# Sequence changes in a nanobody against Bacillus Gp8

The target is the Gp8 protein from Bacillus: MTQDELFEKYNTKLVQHLETFFDGAKVYQDVVQEDESKISTIAHVVFETGGFENLGSINYKQEVTVYYFSENREDLDVLQLKFMNSIKKTGHVCKKTHKDKMQKGNTEFFVDVITFELTRNITNVC

The starting nanobody, numbered sequentially like the target: QLQLVETGGGLVKPGGSLRLSCVVSGFNLIISIMAWVRQAPGKELEWVSSIFPFLSGTYYEDSVKGRFTISTDNAKNTLYLQMSSLKPEDTAVYYCARGERFGVKDIGAIDHWGQGTQVTVSS

The two are predicted to dock like this:
């Protein structure tokens, strides 16, 4: 398996999990399609791959960050804990979460923003 | 490495226009809260405008609404502030800034600053 194929496999597992866990959410990697500017009340998920930590030999830990944008949920604390447990089956470990509330423009409406800080182990051998 | 580099400041007459630019690197602009903050001589820092491109959210301080427009060009990793109908009271150093979290108007939640660019509005 090439290194490109390895990352694609990890990302595919992550995306499938995000789509299932956040039912009805659109999932984006790194770049948001700007033709989606007329976004309805549909929830959105963005993930980014980040830097590496050298664990020794051919082993590395890569940072992955997931952002979940949602409206009108009252279960966000439970959601965070459920996500932290369920994500393990994808080979990712969630280290920390953040919960924020952001105003939509100058309107009275708000979006909840949940940030999940993940890591995953990468072996750099073909 | 996170970098914020401002350009476009200068001297302009009242009623004139300027466009400030801020080239960024080392982070995803689309899902970041970005802001312009200004400091007039002898005054405290004043939040001017913020943008969150992902949700098309733009936010303005009341005194600049209708005169200033914040925008991004995501392909160029660049934040803009288009200033029109400039007044002498708009004279300040203008800073490009990134929010640490998703706080839109909170200067205290800014984790990265540019070096600033001087805007002077004078007859």
């Amino acid at each position: 398996m090439t290194q490109d194929e390895l990352f694609e496999k990890y990302n595919t597992k992550l995306v499938q999990h995000l789509e299932t866990f956040f039912d009805g959410a659109k999932v984006y990697q790194d770049v948001v399609q700007e033709d989606e500017s007329k976004i309805s009340t549909i929830a959105h998920v963005v993930f980014e791959t980040g830097g590496f930590e050298n664990l020794g030999s051919i082993n590395y830990k890569q940072e992955v960050t997931v952002y979940y944008f949602s409206e009108n949920r009252e279960d966000l604390d439970v959601l965070q804990l459920k996500f932290m447990n369920s994500i393990k089956k994808t080979g990712h470990v969630c280290k920390k979460t953040h919960k924020d509330k952001m105003q939509k423009g100058n309107t009275e409406f708000f979006v909840d923003v949940i940030t999940f800080e993940l890591t995953r182990n990468i072996t750099n051998v073909c | 490495q996170l970098q914020l580099v401002e350009t476009g400041g200068g001297l302009v007459k009242p009623g004139g226009s300027l466009r400030l630019s801020c080239v960024v690197s080392g982070f995803n602009l689309i899902i970041s809260i970005m802001a312009w903050v200004r400091q007039a001589p002898g005054k405290e820092l004043e939040w001017v405008s913020s943008i969150f491109p992902f949700l098309s959210g733009t936010y303005y301080e009341d005194s600049v609404k209708g005169r200033f427009t914040i925008s991004t060009d995501n392909a160029k990793n660049t934040l803009y502030l288009q200033m029109s109908s400039l007044k002498p009271e708009d004279t300040a150093v203008y800073y490009c800034a990134r929010g640490e979290r998703f706080g839109v108007k909170d200067i205290g939640a800014i984790d990265h600053w540019g070096q600033g660019t001087q805007v002077t509005v004078s007859s």

Structures and outcomes here are computed rather than measured, with each change judged by its predicted effect on the interface.

## Serine in place of Arg101

The binder's Arg101, in CDR3, forms a salt bridge with target Asp100 and both touches and hydrogen-bonds to target His98. What happens with serine here?

The modelled interface deteriorates, and the mutant cannot be placed reliably. Serine is uncharged and probably too short to reach these partners.

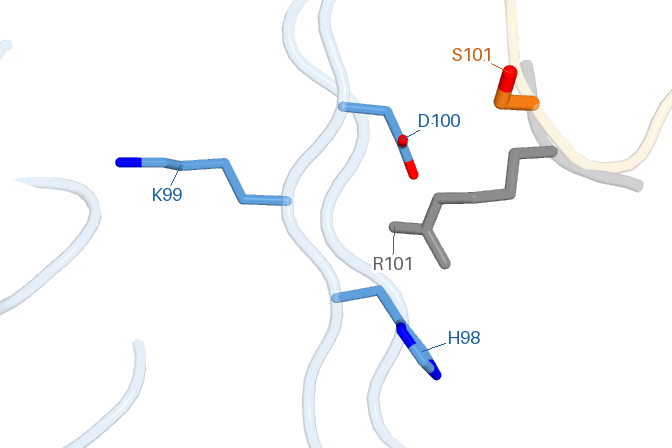
Serine (orange) in place of Arg101 (gray), overlaid on the earlier pose near target His98 and Asp100 (blue). Here and below, any dashes link polar atoms that lie close in one sampled model; the text counts only contacts that most of the models share.

## Glycine in place of Phe54, tyrosine in place of Arg101

The binder's Phe54, in CDR2, rests against target Val32, His44, Val46 and Phe69. What follows if it becomes glycine while tyrosine replaces the salt-bridging Arg101?

This mutant comes out behind the starting design, with an uncertain position on Gp8. Losing either the phenyl ring or the charge could be responsible.

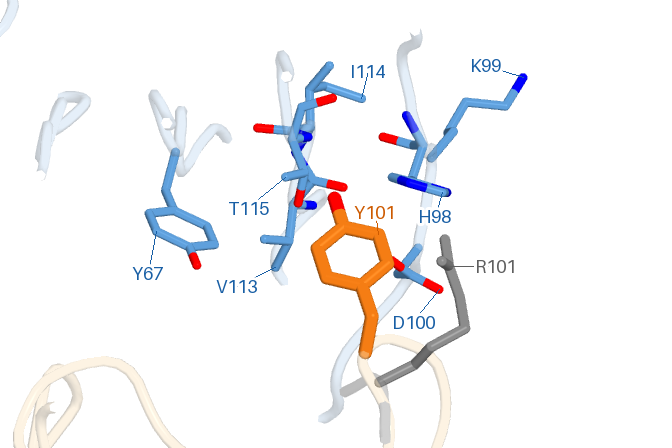
Tyrosine in place of Arg101, overlaid on the earlier pose near target Tyr67, His98 and Asp100.

## Leucine in place of Arg101

How does leucine compare with arginine beside target His98 and Asp100?

It falls behind in the prediction, and no dependable arrangement emerges. Leucine offers hydrocarbon bulk alone, which suggests that arginine's charged tip matters.

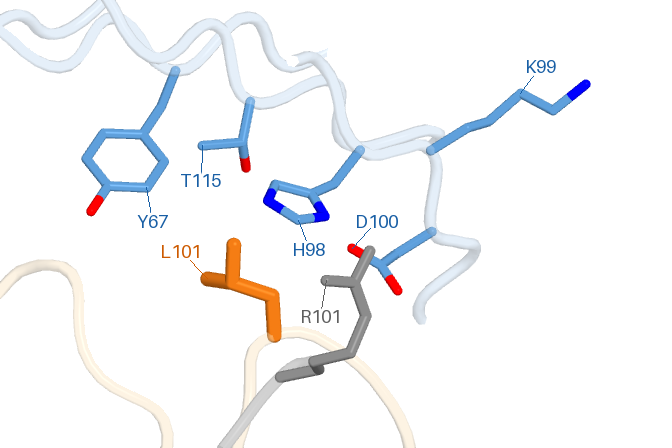
Leucine in place of Arg101, overlaid on the earlier pose near target Tyr67, His98 and Asp100.

## Tyrosine in place of Phe52, glutamine in place of Tyr59

In CDR2, Phe52 meets target Phe69 and Met102, while Tyr59 lies against target Gln103 and Gly105 and hydrogen-bonds to the Gln103 backbone. What do more polar replacements do?

The modelled interface deteriorates, leaving the binder's placement unclear. An added hydroxyl in nonpolar surroundings or the loss of the Tyr59 ring may explain it.

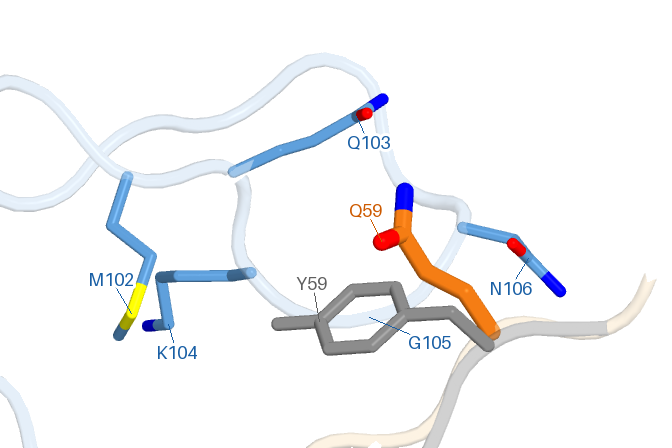
Glutamine in place of Tyr59, overlaid on the earlier pose near target Gln103 and Gly105.

## Glycine in place of Arg101, aspartate in place of Gly108

The binder's Arg101 pairs with target Asp100, whereas its Gly108 has no consistent partner. How does a more acidic CDR3 fare?

It comes out behind, so the starting design remains the best so far. Its contacts are unresolved, but a missing salt bridge would fit the other Arg101 mutants.

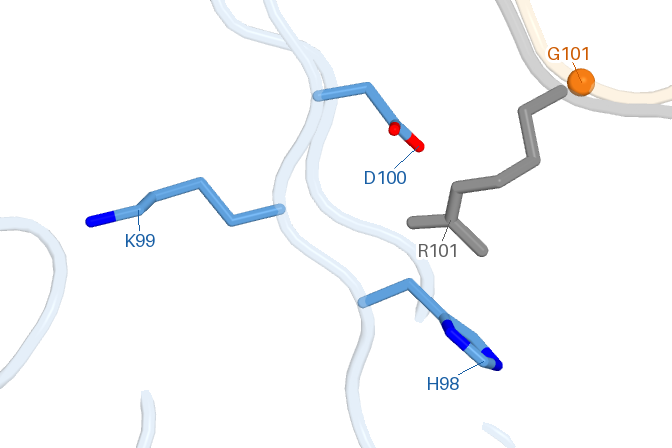
Glycine in place of Arg101, with target His98, Lys99 and Asp100.

## Valine in place of Ile30, phenylalanine in place of Leu55

Ile30 in CDR1 grazes target Val32, and Leu55 in CDR2 leans on target Val111. What comes of shrinking the first and making the second aromatic?

The modelled interface improves greatly, and both changes are carried forward. Val30 settles against target Val32, while Phe55 reaches target Ile39, Phe69 and Met102. The ring plausibly fills this hydrophobic patch better, though this mutant alone cannot divide the credit.

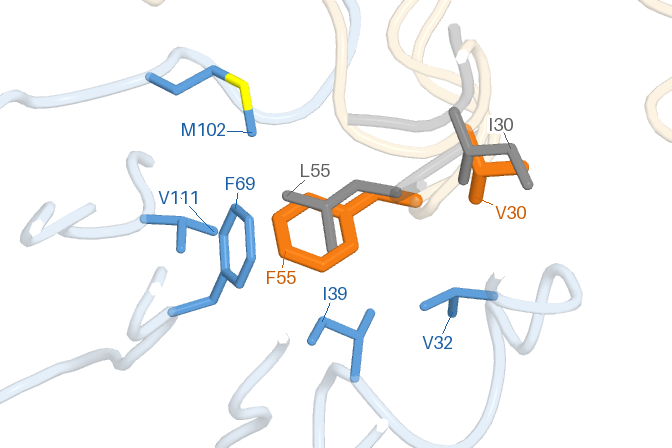
Valine in place of Ile30 and phenylalanine in place of Leu55, with target Val32, Ile39, Phe69 and Met102.

## Tyrosine in place of Phe52

The binder's Phe52 still contacts target Phe69 and Met102. What does adding only a hydroxyl do?

The mutant lands far behind the best design so far and has no trustworthy placement. The hydroxyl may crowd the site or be buried without a hydrogen-bond partner.

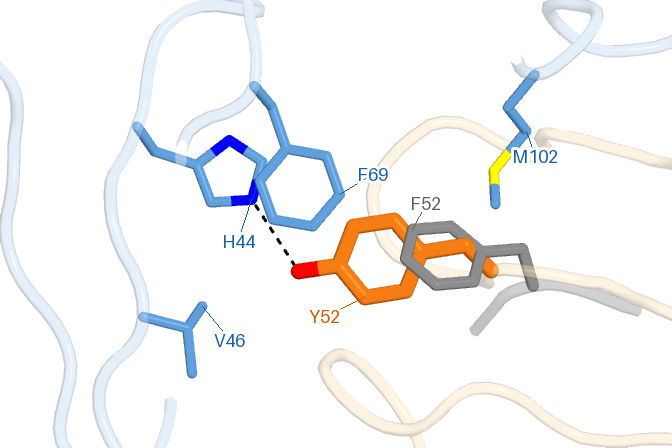
Tyrosine in place of Phe52, with target His44, Val46, Phe69 and Met102.

## Isoleucine in place of Val30, tyrosine in place of Phe54

The binder's Val30 touches target Val32, and its Phe54 covers target His44, Val46 and Phe69. What if both grow slightly?

The modelled interface deteriorates sharply. Ile30 shifts to target Val31, and Tyr54 keeps the ring's partners while adding target Val32 and Ile39. These contacts do not explain the decline, although burying a hydroxyl could contribute.

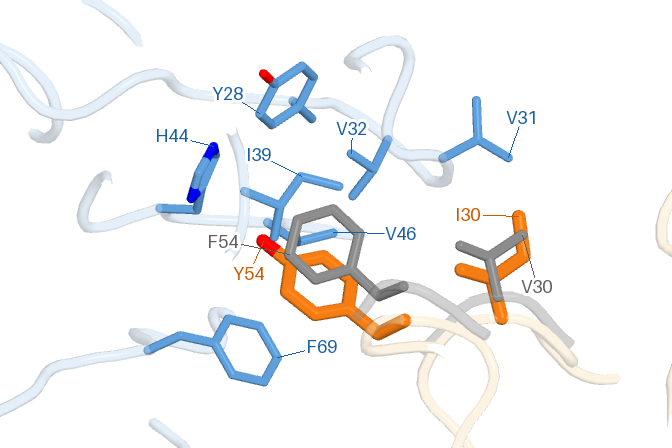
Isoleucine in place of Val30 and tyrosine in place of Phe54, with target Val31, Val32, Ile39 and His44.

## Glutamate in place of Asn28, tyrosine in place of Pro53

Asn28 in CDR1 hydrogen-bonds to the target's Glu48 and Asp30 backbone, and Pro53 in CDR2 brushes target Glu34. How do glutamate and tyrosine perform?

Together they come out far behind, with the binder's position in doubt. Glutamate may be repelled by target Glu48, or replacing proline may reshape CDR2.

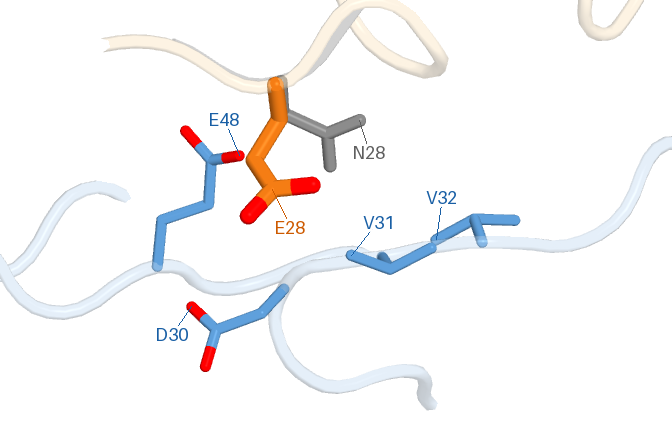
Glutamate in place of Asn28, overlaid on the earlier pose near target Asp30 and Glu48.

## Leucine in place of Phe55, glycine in place of Arg101

The binder's Phe55 sits against target Ile39, Phe69 and Met102, and its Arg101 engages target His98 and Asp100. What if both become smaller?

The modelled interface deteriorates greatly. No reliable contacts can be read, but the mutant presumably gives up hydrophobic packing along with the salt bridge.

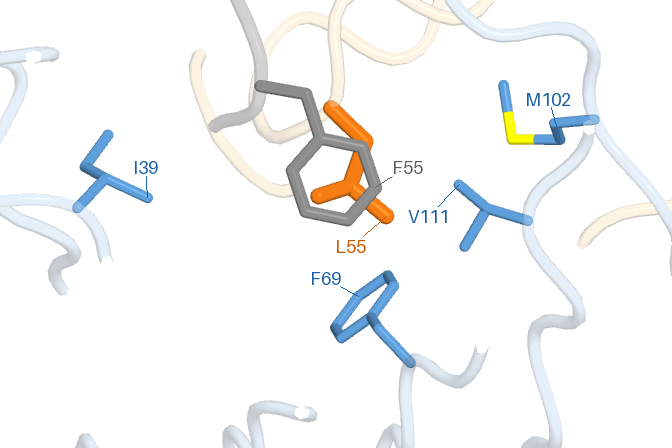
Leucine in place of Phe55, with target Ile39, Phe69, Met102 and Val111.

## Isoleucine in place of Thr58

The binder's Thr58 lightly touches target Gly105 and Asn106. What is the effect of a nonpolar replacement?

The prediction puts it behind. Ile58 skims only target Gly105, so threonine may better suit this polar loop, though such faint contacts explain little.

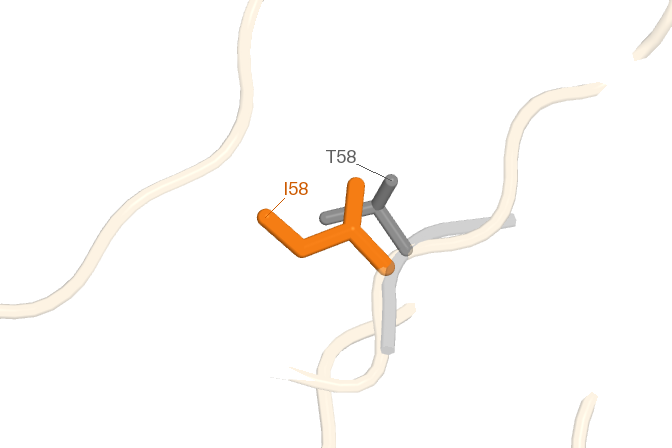
Isoleucine in place of Thr58, with no target residue close enough to draw.

## Leucine in place of Phe55

What happens when leucine replaces the ring beside target Ile39, Phe69 and Met102, with nothing else changed?

The modelled interface deteriorates. Leu55 reaches target Met102 and Val111, while the binder's Asn28 loses its packing against target Glu48 and its Arg101 stops hydrogen-bonding to target His98. The larger ring apparently spans this patch better, and the steeper decline when Gly101 accompanies Leu55 suggests that arginine still contributes.

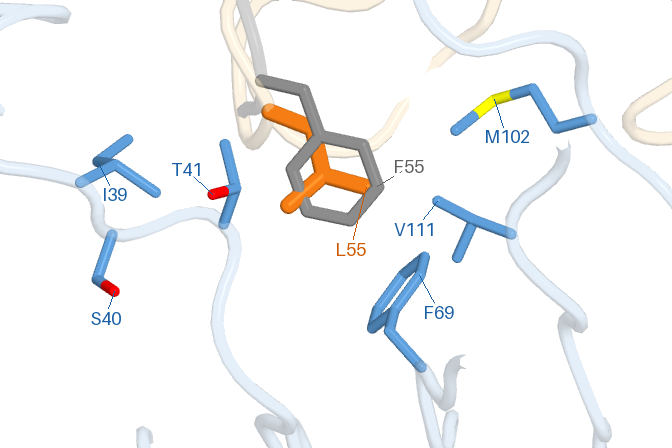
Leucine in place of Phe55, with target Ile39, Phe69, Met102 and Val111.

## Phenylalanine in place of Gly57

Gly57 in CDR2 makes no lasting contact with Gp8. What does a bulky ring do here?

The mutant comes out far ahead and becomes the best design so far. Phe57 lies against target Ile39, Met102, Lys104 and Val111, probably covering hydrophobic surface that glycine leaves open. The backbone of the binder's Tyr60 gains a hydrogen bond to target Asn106, although its Arg101 loses the one to target His98.

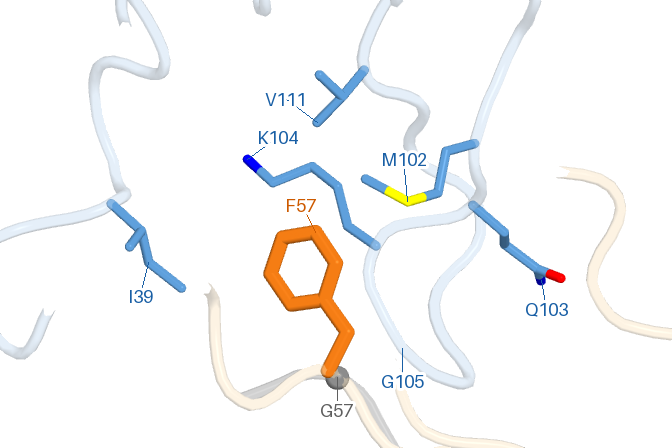
Phenylalanine in place of Gly57, with target Ile39, Met102, Lys104 and Val111.

## Methionine in place of Ile31

Ile31 in CDR1 nestles against target Val46, Tyr67 and Phe69. How does flexible methionine compare?

The prediction is about level, and Ile31 stays. Met31 keeps those partners and adds target Val31, which the binder's Val30 no longer contacts, so gain and loss may cancel.

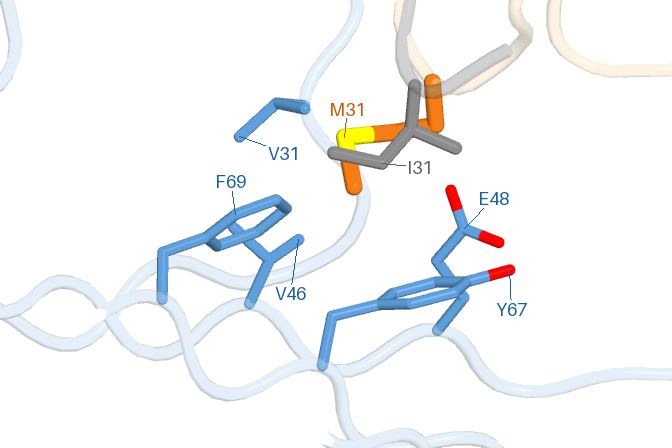
Methionine in place of Ile31, with target Val31, Val46, Tyr67 and Phe69.

## Isoleucine in place of Val30, leucine in place of Ile31

The binder's Val30 meets target Val31 and Val32, while its Ile31 meets target Val46, Tyr67 and Phe69. What do similar aliphatic residues do?

The modelled interface is essentially unchanged, and neither change is kept. Ile30 retains the same partners, while Leu31 trades target Phe69 for Glu48. Elsewhere, the binder's Phe54 gains target Phe69 and its Phe55 loses target Met102. This stretch seems to tolerate modest differences in hydrophobic shape.

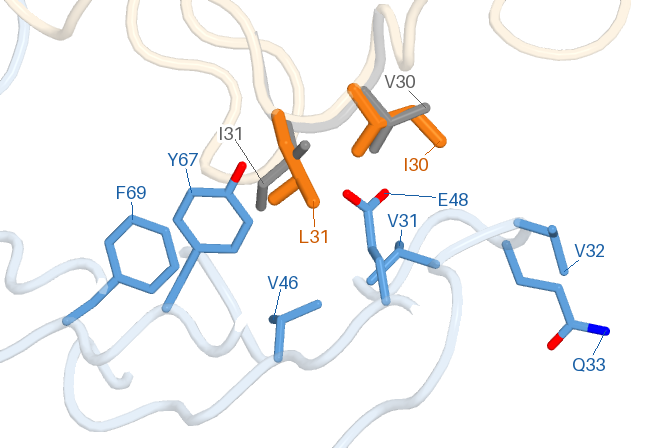
Isoleucine in place of Val30 and leucine in place of Ile31, with target Val31, Val32, Val46 and Tyr67.

## Valine in place of Phe54

The binder's Phe54 now contacts target Tyr28, Val31, Glu34, Asp35, His44 and Val46, and shares a backbone hydrogen bond with Asp35. How does valine fare?

It comes out behind. Val54 merely grazes target Val32, and packing is lost between binder Phe55 and target Met102 and between binder Arg101 and target Asp100. Valine is probably too small for this site.

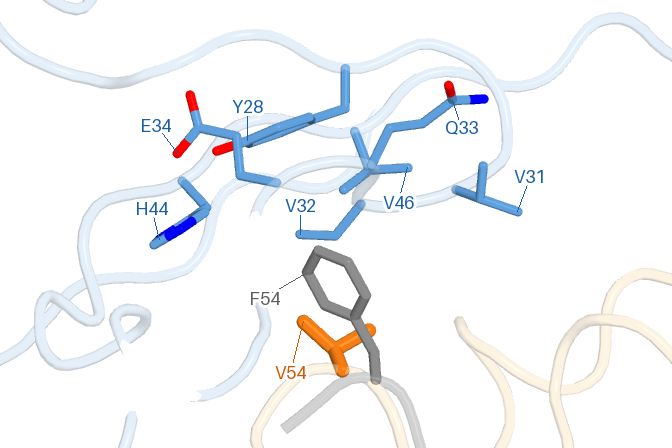
Valine in place of Phe54, with target Tyr28, Val32, His44 and Val46.

## The resulting design

The best design overall has valine in place of Ile30 and phenylalanine in place of both Leu55 and Gly57, and is predicted to be far ahead of the start: QLQLVETGGGLVKPGGSLRLSCVVSGFNLVISIMAWVRQAPGKELEWVSSIFPFFSFTYYEDSVKGRFTISTDNAKNTLYLQMSSLKPEDTAVYYCARGERFGVKDIGAIDHWGQGTQVTVSS

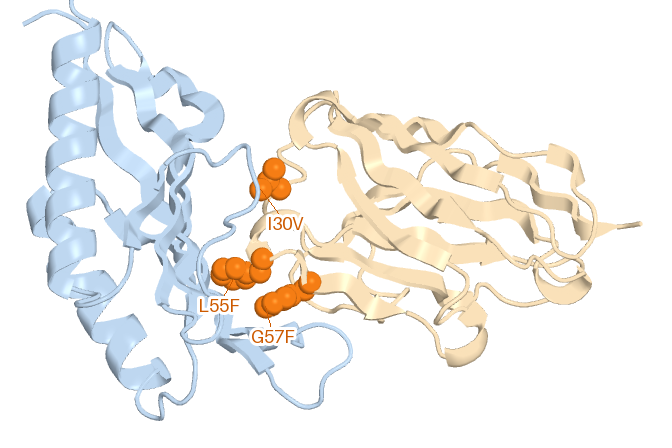
The whole final complex, with Gp8 pale blue, the binder pale orange and side chains that differ from the start as orange spheres.

## What Gp8 wants from a binder

The predictions favor phenylalanines at binder positions 52, 54, 55 and 57, covering a largely hydrophobic surface that includes target Ile39, Val46, Phe69 and Met102. The binder's Phe102 and Ile33 also meet target Met102, though neither is varied here. At binder positions 30 and 31, medium-sized nonpolar side chains appear sufficient.

Around this core, the favored design keeps Arg101 for its salt bridge to target Asp100 and Thr58 beside the target's Asn106 loop. The binder's Asn28 and Tyr59 supply hydrogen bonds, but their individual value is uncertain because each is changed only alongside another residue.

The predictions disfavor a hydroxyl on the ring at binder position 52, valine at 54, leucine at 55, isoleucine at 58 and every uncharged replacement tried at 101. Tyrosine at 54 and glutamate at 28 also warrant caution, on the weaker evidence of paired changes.